Nanobody design against a DUF2325 domain

The target is a DUF2325 domain-containing protein from Fusobacteriaceae, possibly just one domain of it. Its site combines hydrophobic strand residues with parts of helices and loops that carry both charged and nonpolar side chains. The binder is a 113-residue nanobody. All structures and binding effects described here are inferred by computation, not measured.

Target sequence: MIAIIGGIKGIEREYKNLMDEYNLRCRIYNKTCPSFQKKIKNCEACILFTNTVSHKLSLSCTKICKKNNIKLIRVHSSSLNKLKESLCEICKGCS

Starting nanobody: EVQLVESGGGVVQPGGSLRLSCVASRITGRIFAMAWYRQTPGNQRDWLATIISGVGTNYADSVKGRFTVSRDNAKNTVYLQMNSLRPEDTALYYCRDTLDGYWGQGTLVTVSS

Here is the predicted structure of the unmutated complex.
């Protein structure tokens, strides 16, 4: 399971559909919540949308990923097209 | 920094099988995404397959059904099982850490009679 941190509100289904095209399951977190650390510490990786996430959530996510050796992928735009570009580069060898 | 070393290349007859290995060293944590590429002289490297963490595999159409990528996390090793090999599979095979952009040095596969 991959954690998605931040993103555009209201398109959570579209993010999930895009991730599913790459055989990746995800959960989306756009704010801190009770037990946030417990929810993401067992993730295989985190995708952090740096342009739509609070500084507090970004720092919390970064600290948890470093402590638990979870790969943190920073994406500077929350658009579906930018996520697709990043996934293609990582998953299918696109340039 | 990460070091990737491929092995398992060699000479095989058409229809044969080989298993390539890619061992990652000098890593922190676990391998997230590893891919196999191949290259013939005068051409760019072609993507073949990617394995992501514990669940995701993706294949180029040219090898789907014949090649299988797998991993052993305890050994930090990714494998490429190549079956039903053809002369056109002759190439230098590379592994790559697709997240951080590191390449191995390659292992040669020759498919000929």
């Amino acid at each position: 399971m991959i954690a998605i941190i931040g993103g555009i509100k209201g398109i959570e289904r579209e993010y999930k559909n895009l991730m599913d095209e790459y055989n990746l399951r995800c959960r989306i977190y756009n704010k801190t919540c009770p037990s946030f650390q417990k929810k993401i510490k067992n993730c295989e990786a985190c995708i952090l949308f740096t342009n739509t996430v609070s500084h507090k959530l970004s720092l919390s996510c970064t600290k948890i990923c470093k402590k638990n050796n979870i790969k943190l992928i920073r994406v500077h735009s929350s658009s579906l097209n930018k996520l697709k570009e990043s996934l293609c580069e990582i998953c299918k060898g696109c340039s | 920094e990460v070091q990737l070393v491929e092995s398992g290349g060699g000479v095989v007859q058409p229809g044969g099988s080989l298993r390539l290995s890619c061992v990652a060293s000098r890593i922190t944590g676990r391998i997230f995404a590893m891919a196999w590429y191949r290259q013939t002289p005068g051409n760019q490297r072609d993507w073949l397959a990617t394995i992501i963490s514990g669940v995701g595999t993706n294949y180029a159409d040219s090898v789907k059904g014949r090649f299988t990528v797998s991993r052993d996390n305890a050994k930090n090793t990714v494998y490429l099982q190549m079956n039903s090999l053809r002369p056109e599979d002759t190439a230098l095979y590379y592994c790559r850490d697709t997240l951080d952009g590191y390449w191995g040095q390659g292992t040669l596969v020759t498919v000929s009679s």

Numbering runs sequentially along each chain, not by an antibody scheme. Each trial makes a replacement in the nanobody and is compared with the template, the best design up to that point.

Problem 1. S53 in CDR2 hydrogen-bonds to target E44. What does S53V do?

Solution. The replacement is predicted to be strongly deleterious, and no reliable binding arrangement emerges. Valine is branched and lacks a hydroxyl, so it may suit the space beside this acidic residue less well than small, polar serine.

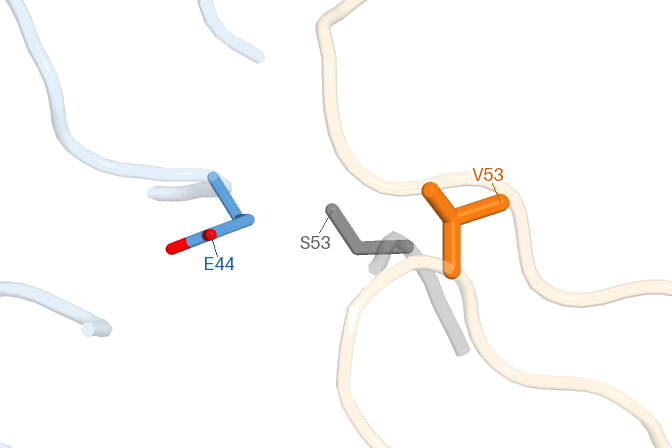
S53V is shown with target E44, the old side chain in gray, the new one in orange and the target in blue. These views use one predicted model apiece and draw its polar contacts as dashes; only those that persist from model to model count as bonds in the text.

Problem 2. G29 in CDR1 grazes target N69. How does G29Y fare?

Solution. It is predicted to be deleterious, although the tyrosine lies against target N69 and K71. Added contact does not explain a loss; perhaps the loop needs the backbone freedom of glycine.

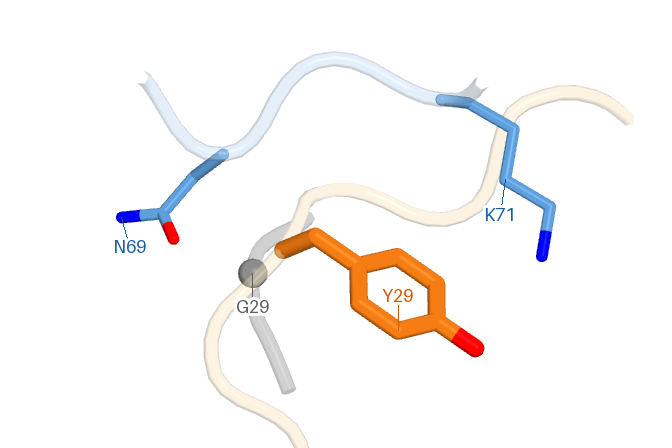
G29Y is shown with target N69 and K71.

Problem 3. A33 in CDR1 makes slight contact with target I90. What follows from A33M?

Solution. A strongly deleterious effect is predicted, and the model cannot place the nanobody with confidence. There is probably little room here for more than a methyl group.

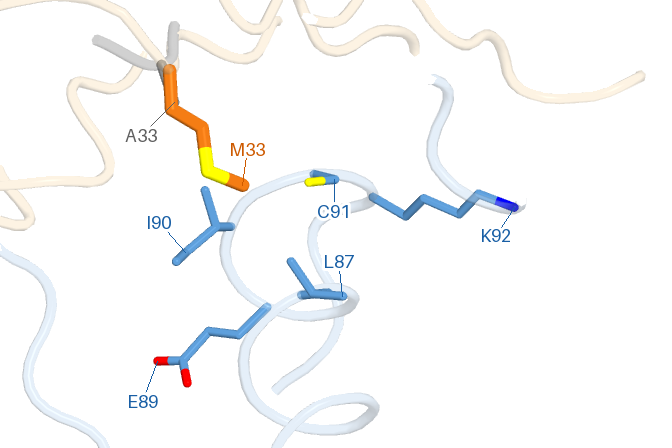
A33M, laid onto the earlier design's pose, is shown with target L87, E89, I90, C91 and K92.

Problem 4. F32 in CDR1 rests on a hydrophobic patch formed by target I2, A45, I73 and I90. What is the effect of F32L?

Solution. The change is predicted to be neutral, so the template stays. Of those partners leucine keeps only A45, while the backbone of binder T57 gains a hydrogen bond to target N23. A fairly large hydrophobic side chain may suffice, possibly with some compensation from that bond.

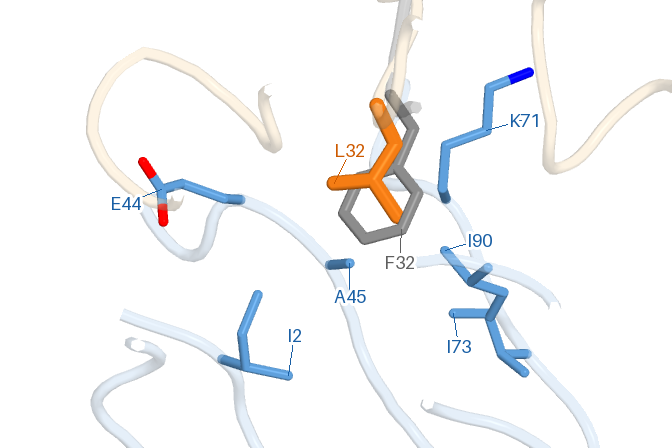
F32L is shown with target I2, E44, A45, K71, I73 and I90.

Problem 5. D100 in CDR3 forms a salt bridge with target K71. What happens with D100Y?

Solution. This is predicted to be strongly deleterious, leaving the complex without a dependable model. The likely cause is that a bulky, uncharged ring cannot stand in for a carboxylate paired with lysine.

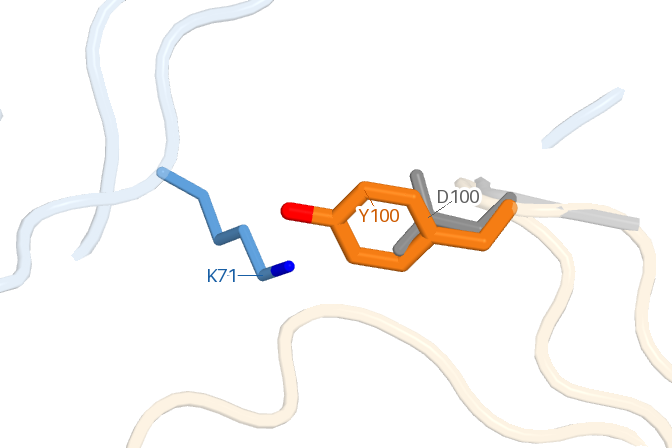
D100Y, laid onto the earlier design's pose, is shown with target K71.

Problem 6. V55 in CDR2 brushes target N23. What does V55L do?

Solution. The predicted effect is neutral, and the replacement is not kept. Leucine has no lasting contact with the target, so exchanging one aliphatic side chain for another seems to matter little at this edge.

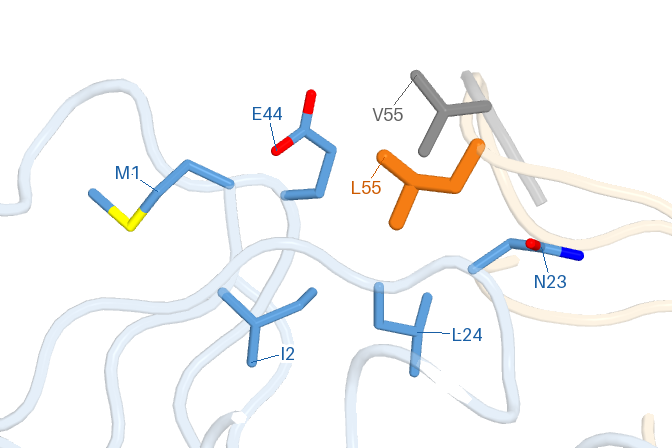
V55L is shown with target M1, I2, N23, L24 and E44.

Problem 7. T98 in CDR3 lies against target I90 and hydrogen-bonds to its backbone. How does T98Y fare?

Solution. Tyrosine is predicted to be strongly deleterious, and the docking becomes uncertain. It also has a hydroxyl, but at the far end of a ring, probably too far out to reproduce threonine's close fit.

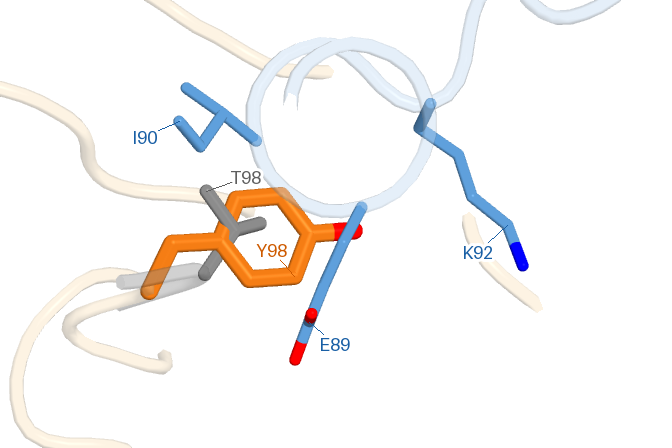
T98Y is shown with target E89, I90 and K92.

Problem 8. The template still pairs D100 with target K71. What follows from D100N?

Solution. It is predicted to be deleterious, though less so than tyrosine. Asparagine makes only glancing contact with K71. Because it keeps nearly the shape of aspartate without the charge, the loss suggests that the charge itself matters.

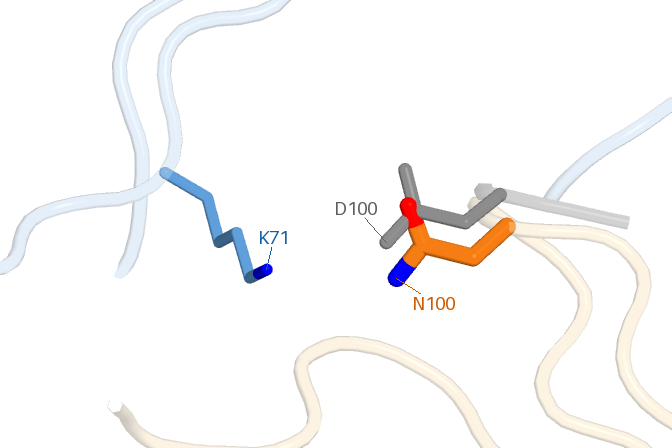
D100N is shown with target K71.

Problem 9. I52 in CDR2 sits against target C91. What is the effect of I52T?

Solution. I52T is predicted to be beneficial and enters the template. Threonine rests on target L24 instead, and the backbone of binder T57 gains a hydrogen bond to target N23. A smaller, partly polar side chain may let CDR2 settle more comfortably against the target.

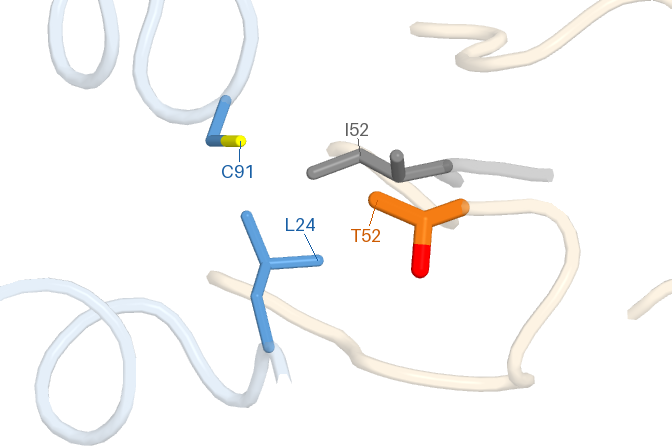
I52T is shown with target L24 and C91.

Problem 10. In the I52T template, G29 still just reaches target N69. What does G29Y do in this setting?

Solution. Again the prediction is deleterious. This time tyrosine only skims N69, and binder N58 moves its contact from target K92 to G93. A loss with or without close ring contacts fits the idea that the loop prefers glycine.

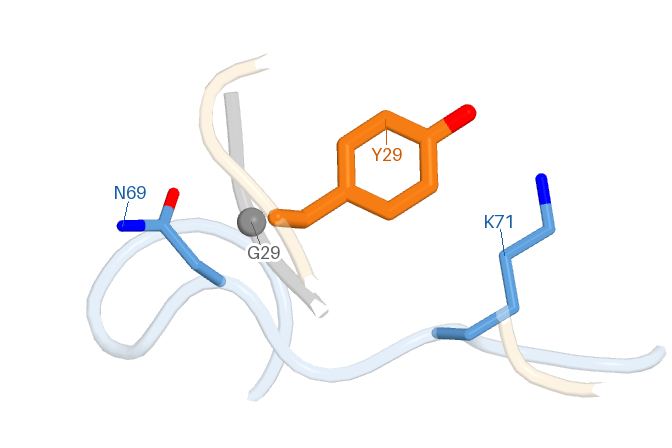
G29Y is shown with target N69 and K71.

Problem 11. The backbone of G54 in CDR2 hydrogen-bonds to target E44. What happens with G54Y?

Solution. The outcome is predicted to be neutral, and glycine stays. Tyrosine hardly meets E44 and binder T52 loses target L24, but binder N58 gains a hydrogen bond to the backbone of target Y22. These changes may roughly cancel.

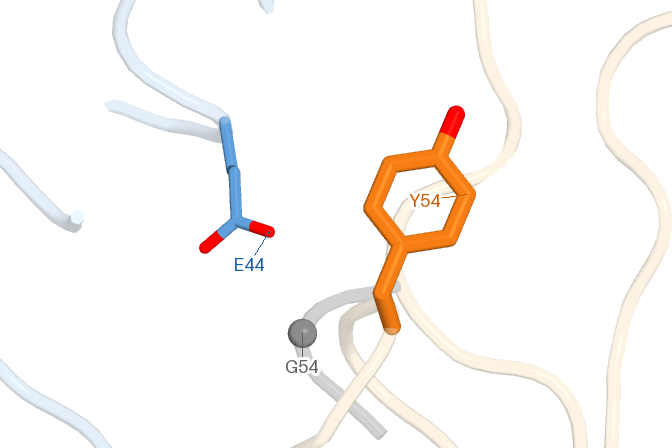
G54Y is shown with target E44.

Problem 12. F32 now covers target I2, E44, A45, I73 and I90. How does F32A fare?

Solution. Alanine is predicted to be strongly deleterious, with no trustworthy placement of the nanobody. Whereas leucine is tolerated, a lone methyl group probably leaves too much of the hydrophobic patch uncovered.

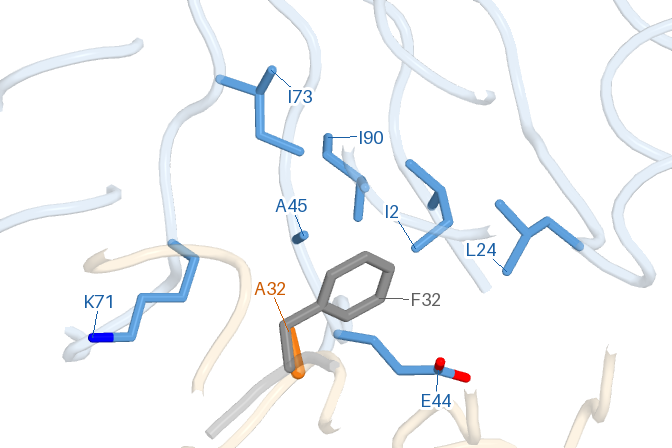
F32A, laid onto the earlier design's pose, is shown with target I2, L24, E44, A45, K71, I73 and I90.

Problem 13. D100 keeps its salt bridge to target K71 in this template. What follows from D100T?

Solution. The prediction is strongly deleterious, and the binding geometry is left in doubt. Threonine, like tyrosine, has neither the charge nor the shape of aspartate, which may be why both fare worse than asparagine.

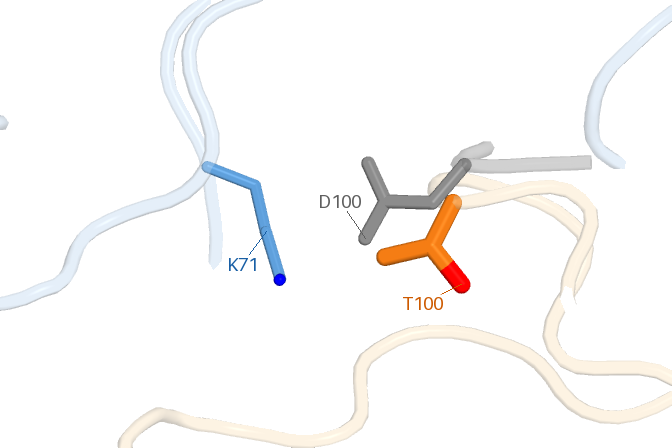
D100T is shown with target K71.

Problem 14. R30 in CDR1 hydrogen-bonds to the backbone of target C43. What does R30T do?

Solution. It is predicted to be beneficial, giving the template R30T+I52T. Threonine gives up that bond and lightly touches target K71, while binder N58 gains a hydrogen bond to the backbone of target Y22. The contacts do not settle the cause, but removing a long, positive side chain near a lysine could help.

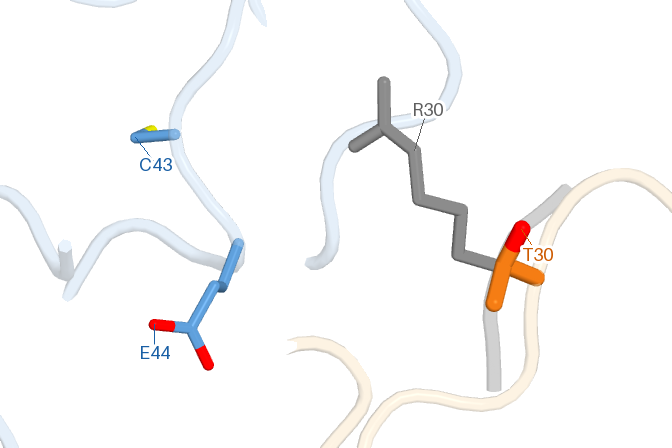
R30T is shown with target C43 and E44.

Problem 15. A33 remains in faint contact with target I90. What is the effect of A33V?

Solution. Valine is predicted to be strongly deleterious. It presses on I90, but binder F32 loses its own contact with that residue. As with methionine, extra bulk seems not to fit, here apparently at a neighbor's expense.

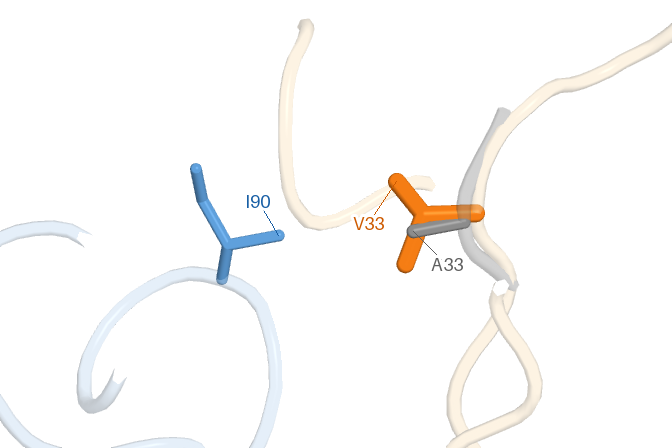
A33V is shown with target I90.

Problem 16. V55 has no consistent contact with the target in the current template. What happens with V55H?

Solution. A beneficial effect is predicted, and the template becomes R30T+I52T+V55H. Histidine makes no persistent contact either, so the interface offers no explanation. Since leucine is neutral, a more polar residue may simply suit this part of the loop.

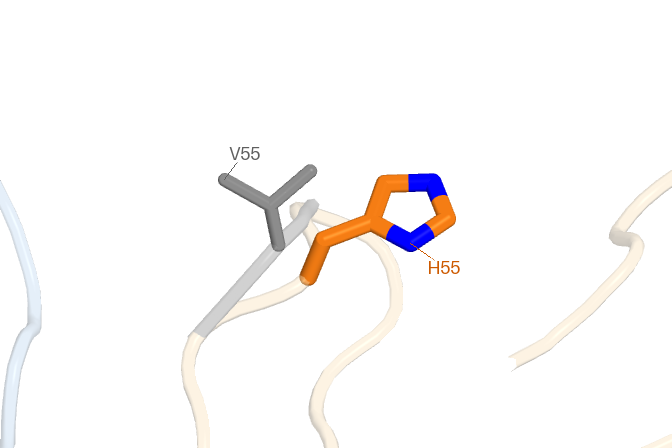
V55H is shown with no target residue close enough to be drawn.

Problem 17. S53 now has only marginal contact with target E44. How does S53H fare?

Solution. The replacement is predicted to be strongly deleterious, with histidine lying against target C91. Serine has no steady bond to E44 to lose in this template, so excess size is the likelier problem, and that could also apply to valine.

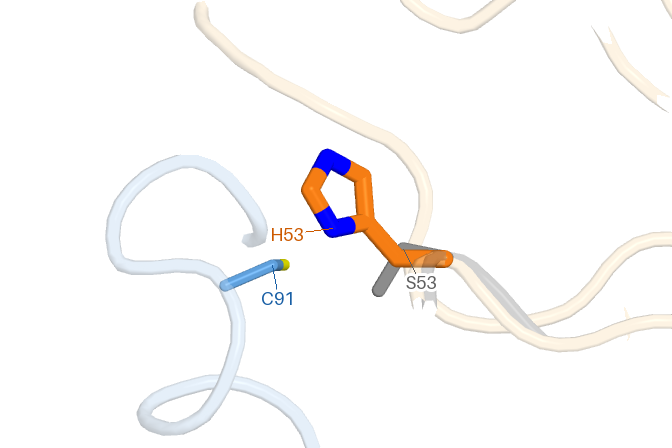
S53H is shown with target C91, the old binder laid onto the new pose.

Problem 18. T52 rests on target L24 and now also hydrogen-bonds to target E44. What follows from T52I?

Solution. Restoring isoleucine is predicted to be strongly deleterious. It touches target L24 and C91 but has no hydroxyl for E44. Binder F32 and G54 also lose E44, and binder N58 loses its bond to target Y22. New contacts from binder T28 to target N69, and from binder S53 to E44, do not make up the difference. The threonine hydroxyl appears to help organize this part of the interface.

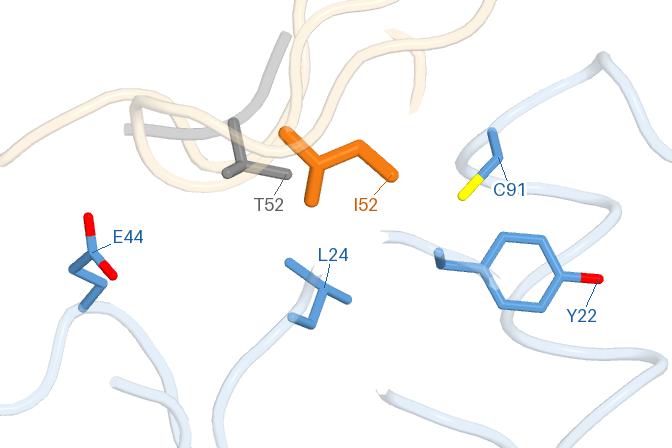
T52I is shown with target Y22, L24, E44 and C91.

Problem 19. S53 in the template only grazes target E44. What does S53W do?

Solution. Tryptophan is predicted to be strongly deleterious. It lies on target I90 and the nanobody shifts. Binder F32 gains target L24 but loses I73, and binder T57 and N58 lose their hydrogen bonds to target N23 and Y22. The large ring probably forces a poorer fit, consistent with a need for a small residue here.

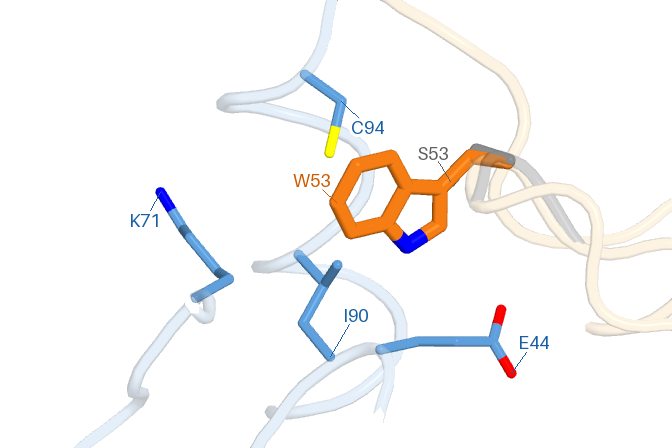
S53W is shown with target E44, K71, I90 and C94, the old binder laid onto the new pose.

The best design overall is R30T+I52T+V55H. It is predicted to be a large improvement on the starting nanobody, and its interface is modelled with confidence.

Final nanobody: EVQLVESGGGVVQPGGSLRLSCVASRITGTIFAMAWYRQTPGNQRDWLATITSGHGTNYADSVKGRFTVSRDNAKNTVYLQMNSLRPEDTALYYCRDTLDGYWGQGTLVTVSS

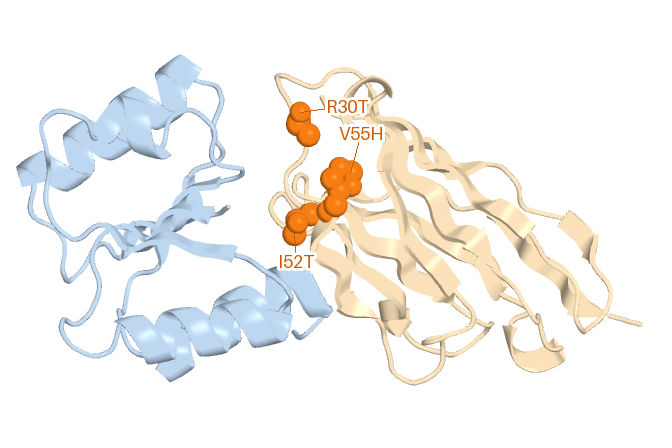
The whole final complex is shown with the target in pale blue, the binder in pale orange and the side chains that differ from the start as orange spheres.

For this target, the predictions favor a sizeable hydrophobic residue at binder position 32, over target I2, A45, I73 and I90; phenylalanine and leucine both serve. In CDR3 they favor aspartate at 100, paired with target K71, and compact threonine at 98, bonded to the backbone of target I90. Binder L99, W47 and T50 also carry the modelled interface, L99 on target K71, I73 and I90 and the other two around target C91, but none is varied in these trials.

In CDR2 the predictions favor threonine at 52, which offers a nonpolar surface to target L24 and a hydroxyl to target E44. Binder G54, T57 and N58 add hydrogen bonds to target E44, N23 and Y22, respectively, although position 54 tolerates tyrosine. Threonine at binder position 30 and histidine at 55 are also favored, for less certain reasons.

The predictions argue against enlarging binder A33 or S53, putting tyrosine at 29 or 98, shrinking F32 to alanine, returning to isoleucine at 52, or removing the charge at 100. On this surface, a larger side chain that makes a new contact is often predicted to cost more than it gains.